Q: The target is a bacterial MaoC-like domain-containing protein: MKTGDEIPSRSFRMTQEIINAWAEVSTDFNPLHVDLEFAQASPFGGTIAHGHIAVSWLSEMLHAFFGRQWLEGGRLFEVKFIAPIKPGDEIIVAGKVTAVEGGRAFCEVWVEKADGQKCVAGKAECRVSD

The starting nanobody, numbered sequentially along its chain: QVQLQESGGGLVQAGGSLRLSCAAAGRSISRYTPGWFRQAPGKEREFVGTMEFSSDFTYYADSVKGRFIISRDNAKNTVYLQMNSLKPEDTAVYYCAAHEASSKDPGGFDYWGQGTQVTVSS

Predicted starting complex, target first:
Amino acid sequence: MKTGDEIPSRSFRMTQEIINAWAEVSTDFNPLHVDLEFAQASPFGGTIAHGHIAVSWLSEMLHAFFGRQWLEGGRLFEVKFIAPIKPGDEIIVAGKVTAVEGGRAFCEVWVEKADGQKCVAGKAECRVSD
Amino acid sequence: QVQLQESGGGLVQAGGSLRLSCAAAGRSISRYTPGWFRQAPGKEREFVGTMEFSSDFTYYADSVKGRFIISRDNAKNTVYLQMNSLKPEDTAVYYCAAHEASSKDPGGFDYWGQGTQVTVSS
């Protein structure tokens, strides 16, 4: 791999079912995610996804790209939550290699809605030489 | 049952900063998802912000995003609201609230403080 390589993107659809499942696993039942009546009265106008769901999708993409090296020492860092993801949103998870130095790849990664609105941004690094 | 008490309110000039504290008693705040709300005179209480239970991610009303920062200090059993670049429209009674993180019950946040007045002069 080399500087400028695009990480193969992945597409997902956010659903309330996914959000509810994440709440169960994480034990995070913040009303903004799971209480429709509360969330409808909020400035968001409805439930929003836990930000970590998008982080998990980024990790899945990076694992598919780097393989075993990702699990052994890949890092996802400087993650910023920019905009909420809502049930029904179509999401693209993507990234690119920005540098390859000293047997390590450095990436910019992001999660965006199908219309191009960025929702999450971050950086990744991983060993690439064997 | 957790008991919440806000402090740190007061009078501040527009453009100024204040930090509100929400001290928890009776139970560890680490078991709860905190939230901040506010109510201006003659208006309904409105959502200000909250945070994910298991992470550092925070969510804010658009009117305060980029200016207000929620944090917690579990060792001090305290939640904070750092309010920067304050505007006259931020004038309100500010309430700390808590939701028991594992609770699936509807009805939003269950535990509330008494509130602290913030007044922003022009």
């Amino acid at each position: 791999m080399k500087t400028g390589d695009e990480i193969p993107s992945r597409s997902f659809r956010m659903t309330q079912e996914i959000i509810n499942a994440w709440a169960e696993v994480s034990t995070d039942f913040n009303p903004l995610h799971v209480d429709l009546e509360f969330a409808q009265a909020s400035p968001f106008g409805g439930t929003i996804a836990h930000g970590h769901i998008a982080v998990s999708w980024l990790s899945e993409m990076l694992h598919a790209f780097f393989g075993r090296q990702w699990l052994e020492g890949g890092r996802l860092f400087e993650v910023k939550f920019i905009a909420p993801i809502k049930p029904g949103d179509e999401i693209i998870v993507a990234g690119k290699v920005t540098a390859v130095e000293g047997g390590r790849a450095f990436c910019e990664v992001w999660v965006e809605k199908a219309d191009g609105q960025k929702c999450v941004a971050g950086k990744a690094e991983c060993r690439v030489s064997d | 049952q957790v008991q919440l008490q806000e402090s740190g309110g007061g009078l501040v000039q527009a453009g100024g900063s204040l930090r509100l504290s929400c001290a928890a008693a009776g139970r560890s705040i680490s078991r709860y998802t905190p939230g901040w709300f506010r109510q201006a005179p003659g208006k309904e209480r409105e959502f200000v912000g909250t945070m994910e239970f298991s992470s550092d991610f925070t969510y804010y009303a658009d009117s305060v995003k980029g200016r207000f920062i929620i944090s917690r200090d579990n060792a001090k059993n305290t939640v904070y609201l750092q309010m920067n670049s304050l505007k006259p429209e931020d004038t309100a009674v500010y309430y700390c609230a808590a939701h028991e993180a594992s609770s699936k019950d509807p009805g939003g946040f269950d535990y509330w403080g008494q509130g602290t007045q913030v007044t922003v002069s022009s």

A: Every structure and binding effect discussed here is predicted by computer, not measured in a laboratory.

Q: The first trial mutates the binder's Glu52 to Thr in CDR2. Glu52 lies against target His50 and hydrogen-bonds to His52 and the Gly51 backbone, close to the like-charged Asp28. Does the mutation help or harm predicted binding?

A: It harms it badly. No reliable binding arrangement emerges. The acidic group may matter more than any repulsion from target Asp28.

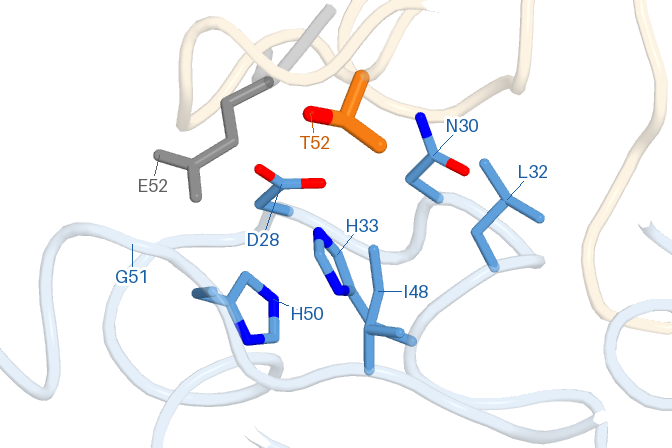
Glu52 to Thr near target Asp28, His50 and Gly51, with the old side chain gray, the new one orange and target residues blue. In every panel, a dashed line is a polar contact in that particular model; only those that persist from model to model count as bonds in the text.

Q: Next come Ser54 to Asp and Ser55 to Asn in CDR2, with Phe109 to Leu in CDR3. Ser54 grazes target Asp28, Ser55 hydrogen-bonds to His52, and Phe109 rests on Pro31 and Phe38. Briefly, the predicted effect?

A: Binding is greatly impaired. Asn55 and Leu109 keep their partners, but Asp54 has no lasting contact, and the binder's Tyr59 and Ala61 lose target Leu32 and Pro43. Repulsion from Asp28 is plausible, though no mutation can be singled out.

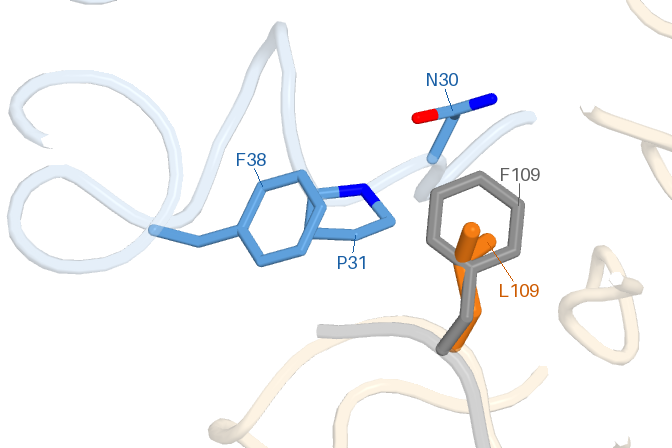
Phe109 to Leu beside target Pro31 and Phe38.

Q: CDR3's Ser103 only brushes target Phe29. Is the Ser103 to Gly variant expected to bind worse?

A: No, about equally. Glycine brushes Phe29 too, so the hydroxyl seems to add little.

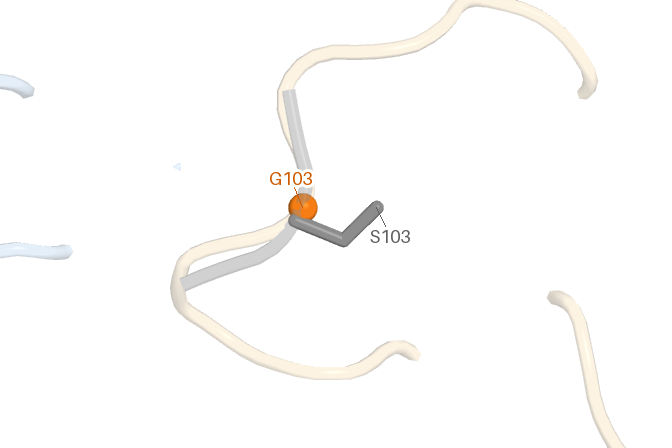
Ser103 to Gly, with no target residue near enough to draw.

Q: Take Tyr59 to Trp, Ser102 to Arg and Phe109 to Ile. Tyr59, in CDR2, nestles among target Leu32, His33, Phe44, Ile48 and Phe81 and hydrogen-bonds to the Gly51 backbone. Ser102 skims Thr27 and Phe29, while Phe109 meets Pro31 and Phe38. Is that predicted to help or harm?

A: Harm. Trp59 touches Ile48, Phe81 and Pro84 without the hydrogen bond, Arg102 stays peripheral, and Ile109 loses Pro31. The binder's Glu52 also loses its bond to target His52. Tryptophan may be too bulky, but the mutations are not separated.

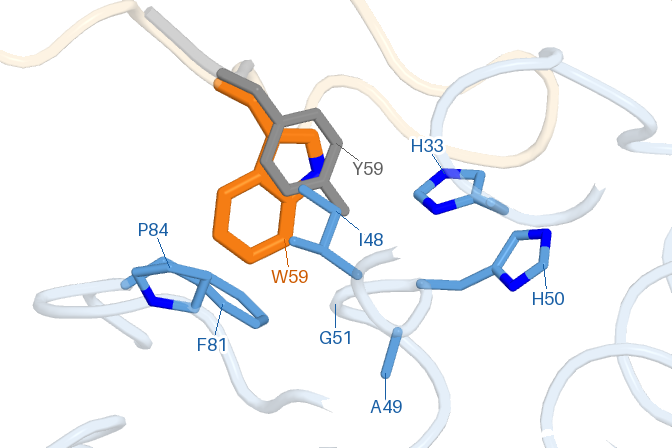
Tyr59 to Trp near target Ile48, Phe81 and Pro84.

Q: What about Tyr59 to Val alone, in that same largely hydrophobic pocket?

A: It improves predicted binding and becomes the template, the design that further mutations build on. Val59 keeps only target Phe44 and Ile48, while the binder's Glu52 and Ala61 lose target His52 and Pro43. The contacts don't explain the gain.

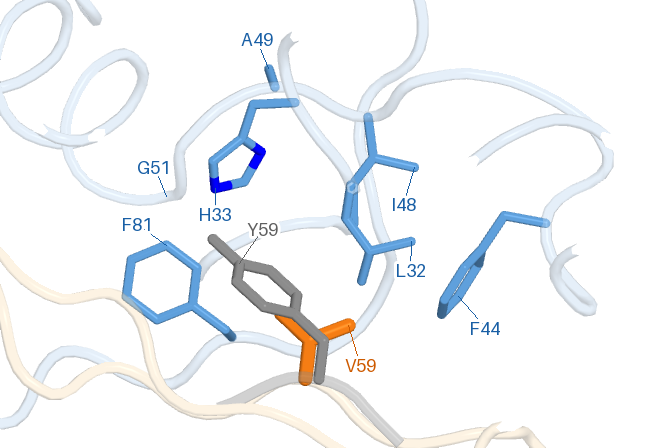
Tyr59 to Val near target Phe44, Ile48 and Phe81.

Q: Back at Ser103, on the fringe of target Phe29, is Ser103 to Asn expected to bind worse than the template?

A: No, much the same. Asparagine stays equally marginal, suggesting a tolerant position. The template stands.

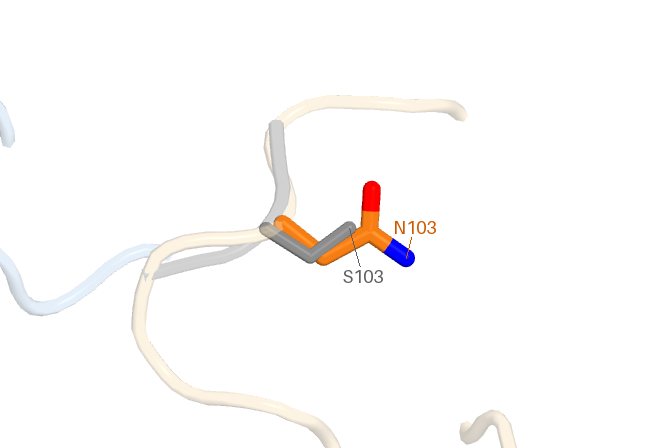
Ser103 to Asn, with no target residue within drawing range.

Q: Now Ala101 to Val, Ser102 to Arg and Pro106 to Ser, all in CDR3. Ala101 shares a backbone hydrogen bond with target Phe29, Ser102 skims Thr27 and Phe29, and Pro106 grazes Asp35. Are they predicted to help or harm?

A: They harm considerably. Arg102 settles against Thr27 and Ser106 still grazes Asp35, but Val101 loses the backbone bond. Together they may shift the loop.

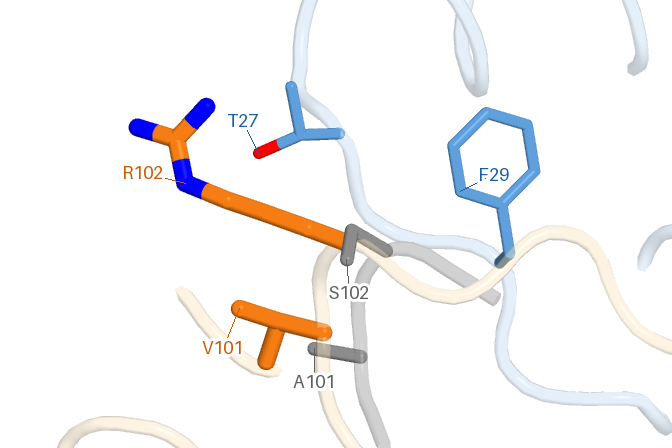
Ala101 to Val and Ser102 to Arg beside target Thr27 and Phe29.

Q: CDR2's Phe53 leans on target Asp28 and bonds to it through the backbone. In brief, Phe53 to Tyr and predicted binding?

A: No real effect, so the template stays. Tyrosine keeps the same contacts, and its hydroxyl apparently finds no partner.

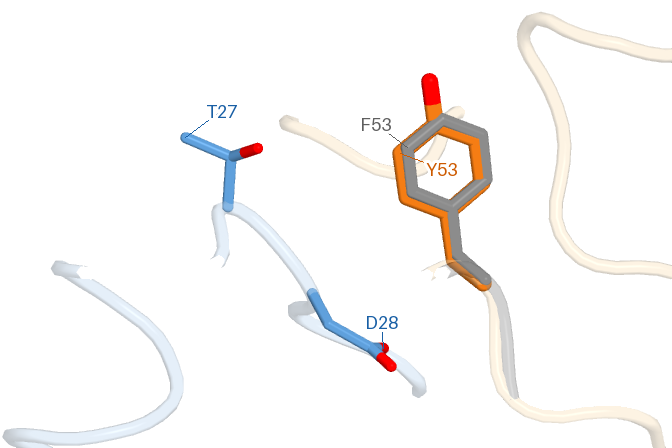
Phe53 to Tyr beside target Thr27 and Asp28.

Q: In CDR3, Gly107's backbone hydrogen-bonds to target Asp35. Is Gly107 to Tyr expected to bind worse?

A: Yes, far worse. The bond disappears, and Tyr107 hardly reaches Asp35. The loop probably needs glycine's compactness or flexibility to present its backbone.

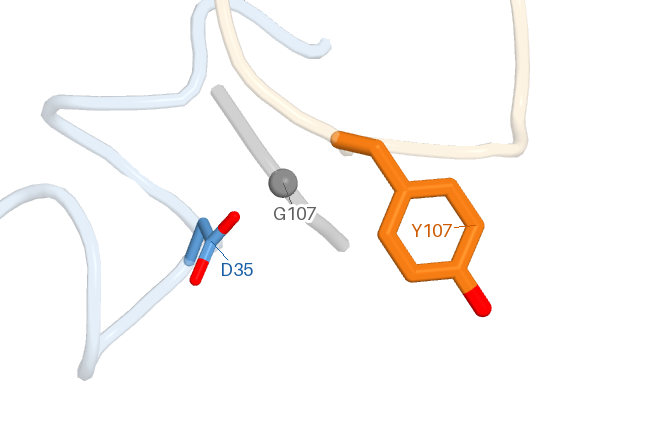
Gly107 to Tyr beside target Asp35.

Q: CDR1's Thr33 sits against target Asn30. Tell me plainly whether Thr33 to Arg helps or harms in the prediction.

A: It harms severely, leaving no dependable model of the complex. Arginine may not fit, despite the acidic target Asp28 nearby.

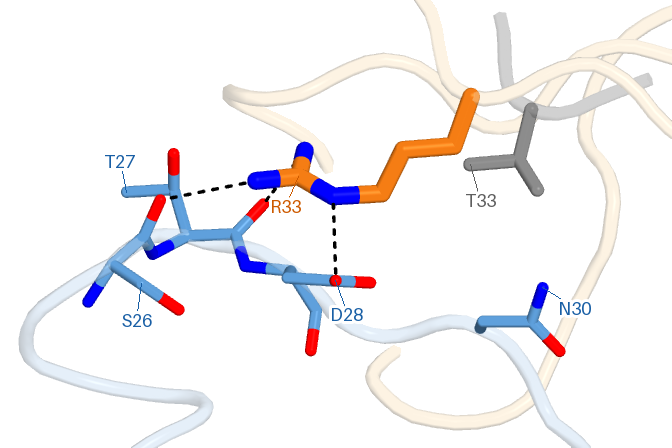
Thr33 to Arg near target Asp28 and Asn30.

Q: The template's Glu52 lies near target Asp28, touches His50 and bonds to the Gly51 backbone. What is the forecast for Glu52 to Tyr?

A: Greatly impaired binding, with no trustworthy placement on the target. Like threonine, tyrosine lacks the acidic group, and its ring may also crowd the site.

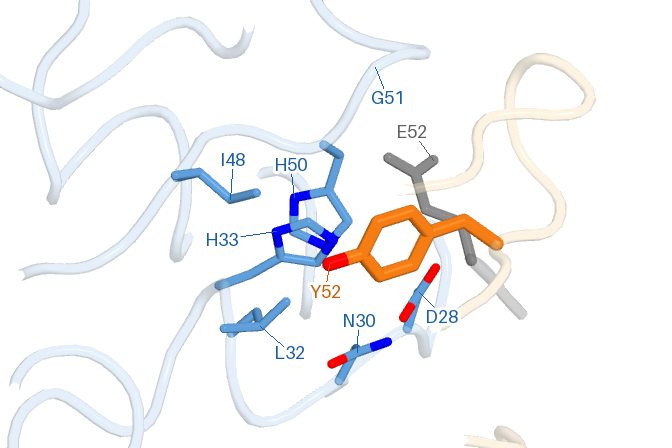
Glu52 to Tyr, laid onto the earlier design's pose, near target Asp28, His50 and Gly51.

Q: Is Ala101 to Val by itself, at the backbone bond to target Phe29, expected to bind worse?

A: Yes, worse, though less so than in the combined trial. The bond survives, so the contacts offer no explanation. A branched side chain may strain the loop.

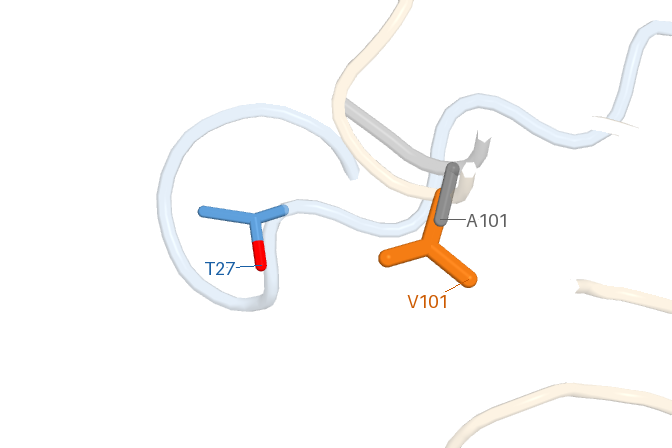
Ala101 to Val beside target Thr27.

Q: Does Glu52 to Asp, in that spot by target Asp28, His50 and Gly51, help or harm predicted binding?

A: It helps, and this becomes the template. Asp52 hydrogen-bonds to target Asn30 and His33, while still close to Asp28. The binder's Ser54 draws against Asp28, and its Phe57 trades target His52 and Val55 for His33. The shorter acid seems to suit these polar partners better.

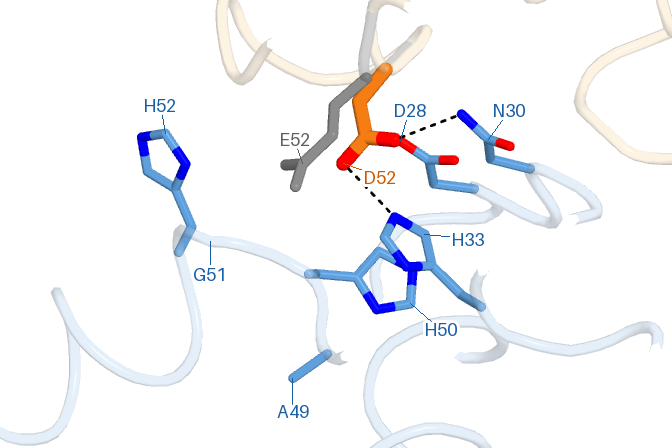
Glu52 to Asp near target Asp28, Asn30 and His33.

Q: Next are Ala101 to Leu, Ser103 to Thr and Gly107 to Ala. Ala101 and Gly107 make backbone bonds to target Phe29 and Asp35, and Ser103 brushes Phe29. The predicted effect, briefly?

A: A large loss, with no convincing complex. Earlier trials make the added bulk at 101 and 107 the likelier cause, though nothing here isolates it.

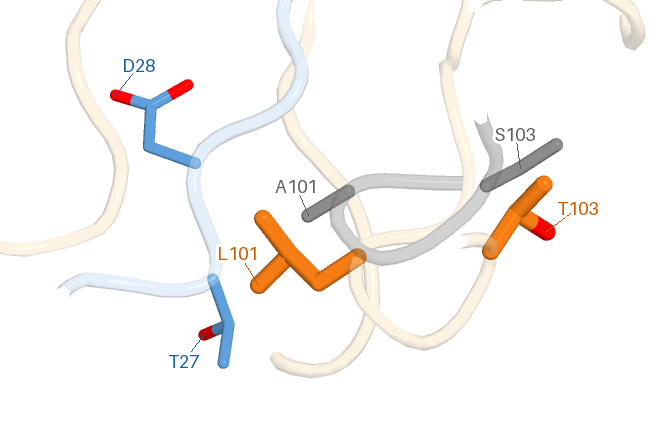
Ala101 to Leu and Ser103 to Thr near target Thr27 and Asp28.

Q: Consider Phe53 to Tyr, Ser54 to Gly and Asp56 to Tyr in CDR2. Phe53 and Ser54 both hydrogen-bond to target Asp28, and Asp56 grazes His52. Is this variant expected to bind worse?

A: Yes, worse. Tyr53 keeps its contacts, but Gly54 lets go of Asp28, Tyr56 merely skims Phe81, and the binder's Asp52 loses its bond to Asn30. Tyr53 was neutral earlier, so suspicion falls on the other mutations.

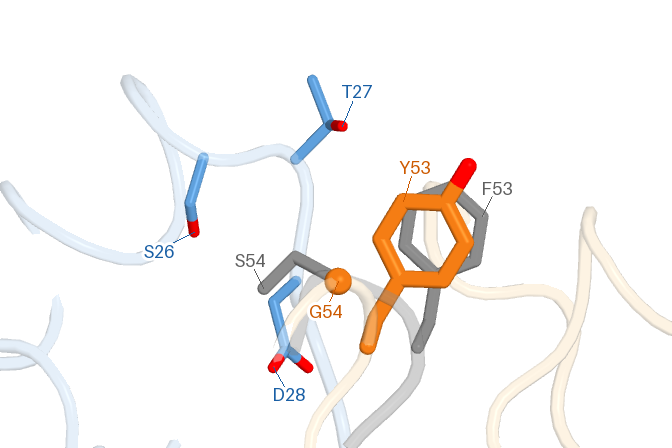
Phe53 to Tyr and Ser54 to Gly near target Thr27 and Asp28.

Q: Now Val59 to Tyr, Ser102 to Arg and Lys104 to Arg. Val59 touches target Phe44 and Ile48, Ser102 skims Thr27 and Phe29, and CDR3's Lys104 lies on Phe29 and forms a salt bridge with Glu24. Are they predicted to help or harm?

A: They help, giving a new template. Tyr59 refills its pocket and bonds to target Gly51, Arg102 rests on Thr27, and Arg104 keeps lysine's partners. The binder's Phe57 regains target His52 and Val55. Valine beat tyrosine earlier, so the gain may depend on Asp52 or come from the arginines.

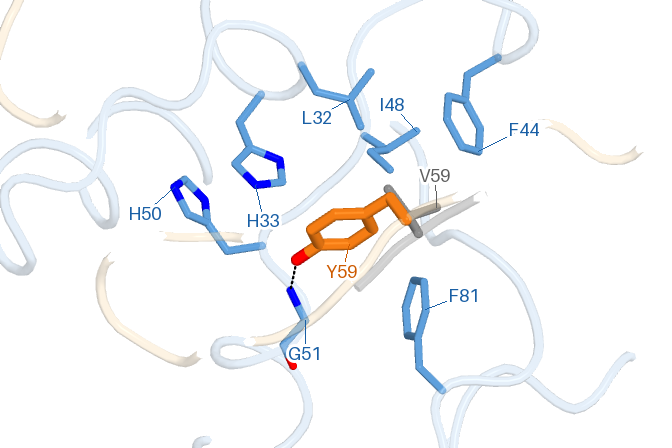
Val59 to Tyr near target Leu32, His33, Phe44, Ile48 and Phe81.

Q: Then Asp52 to Met, Ser54 to Thr and Phe109 to Ala. Asp52 bonds to target Asn30 and His33, Ser54 bonds to Asp28, and Phe109 covers Pro31 and Phe38. What happens to predicted binding?

A: It is badly impaired, and no credible arrangement is found. Losing the acid or the aromatic ring could each plausibly be responsible.

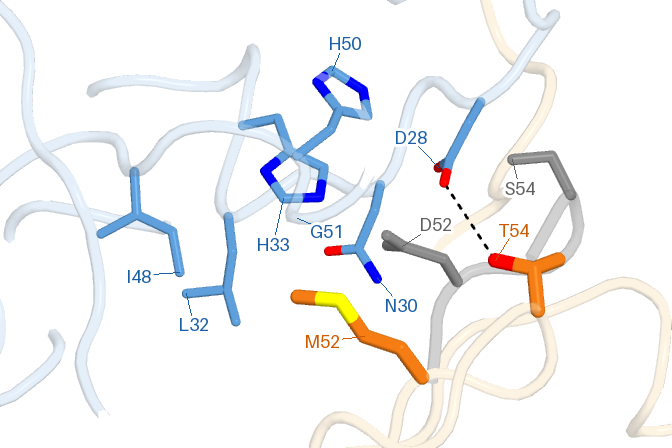
Asp52 to Met and Ser54 to Thr near target Asp28, Asn30 and His33.

Q: Which design is best overall?

A: The one carrying Glu52 to Asp, Ser102 to Arg and Lys104 to Arg, with Tyr59 restored. It is predicted to bind far better than the start, with a confidently modelled interface: QVQLQESGGGLVQAGGSLRLSCAAAGRSISRYTPGWFRQAPGKEREFVGTMDFSSDFTYYADSVKGRFIISRDNAKNTVYLQMNSLKPEDTAVYYCAAHEARSRDPGGFDYWGQGTQVTVSS

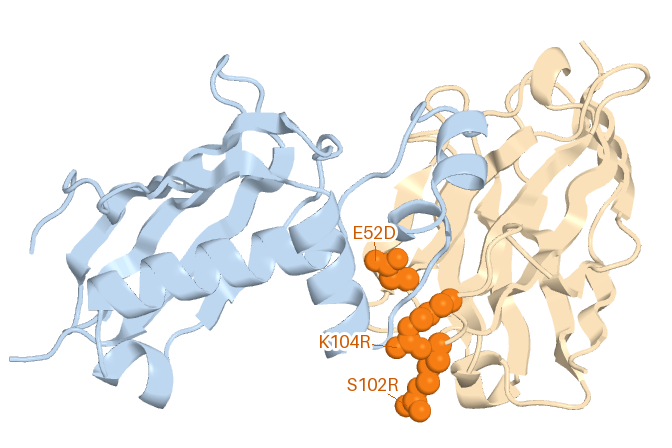
The final complex, with the target pale blue, the binder pale orange and side chains that differ from the start as orange spheres.

Q: What does this target want from a binder?

A: The predictions favor an acid at binder position 52, preferably Asp, facing target Asn30 and His33, with Ser54 bonding to Asp28. They favor keeping Thr33, Ala101 and Gly107 small, the latter two offering their backbones to target Phe29 and Asp35.

The best design also has a positive charge at 104 for target Glu24, Arg102 against Thr27, Phe109 over Pro31 and Phe38, and Tyr59 in the pocket by Phe44 and Ile48. Those choices are supported only in combination, and Val also serves at 59. Position 53 accepts Phe or Tyr, and 103 tolerates Gly or Asn.

The predictions argue against removing the acid at 52 or adding bulk at 33, 101 or 107. Less certainly, they discourage Trp at 59 and replacing Ser54 or Phe109.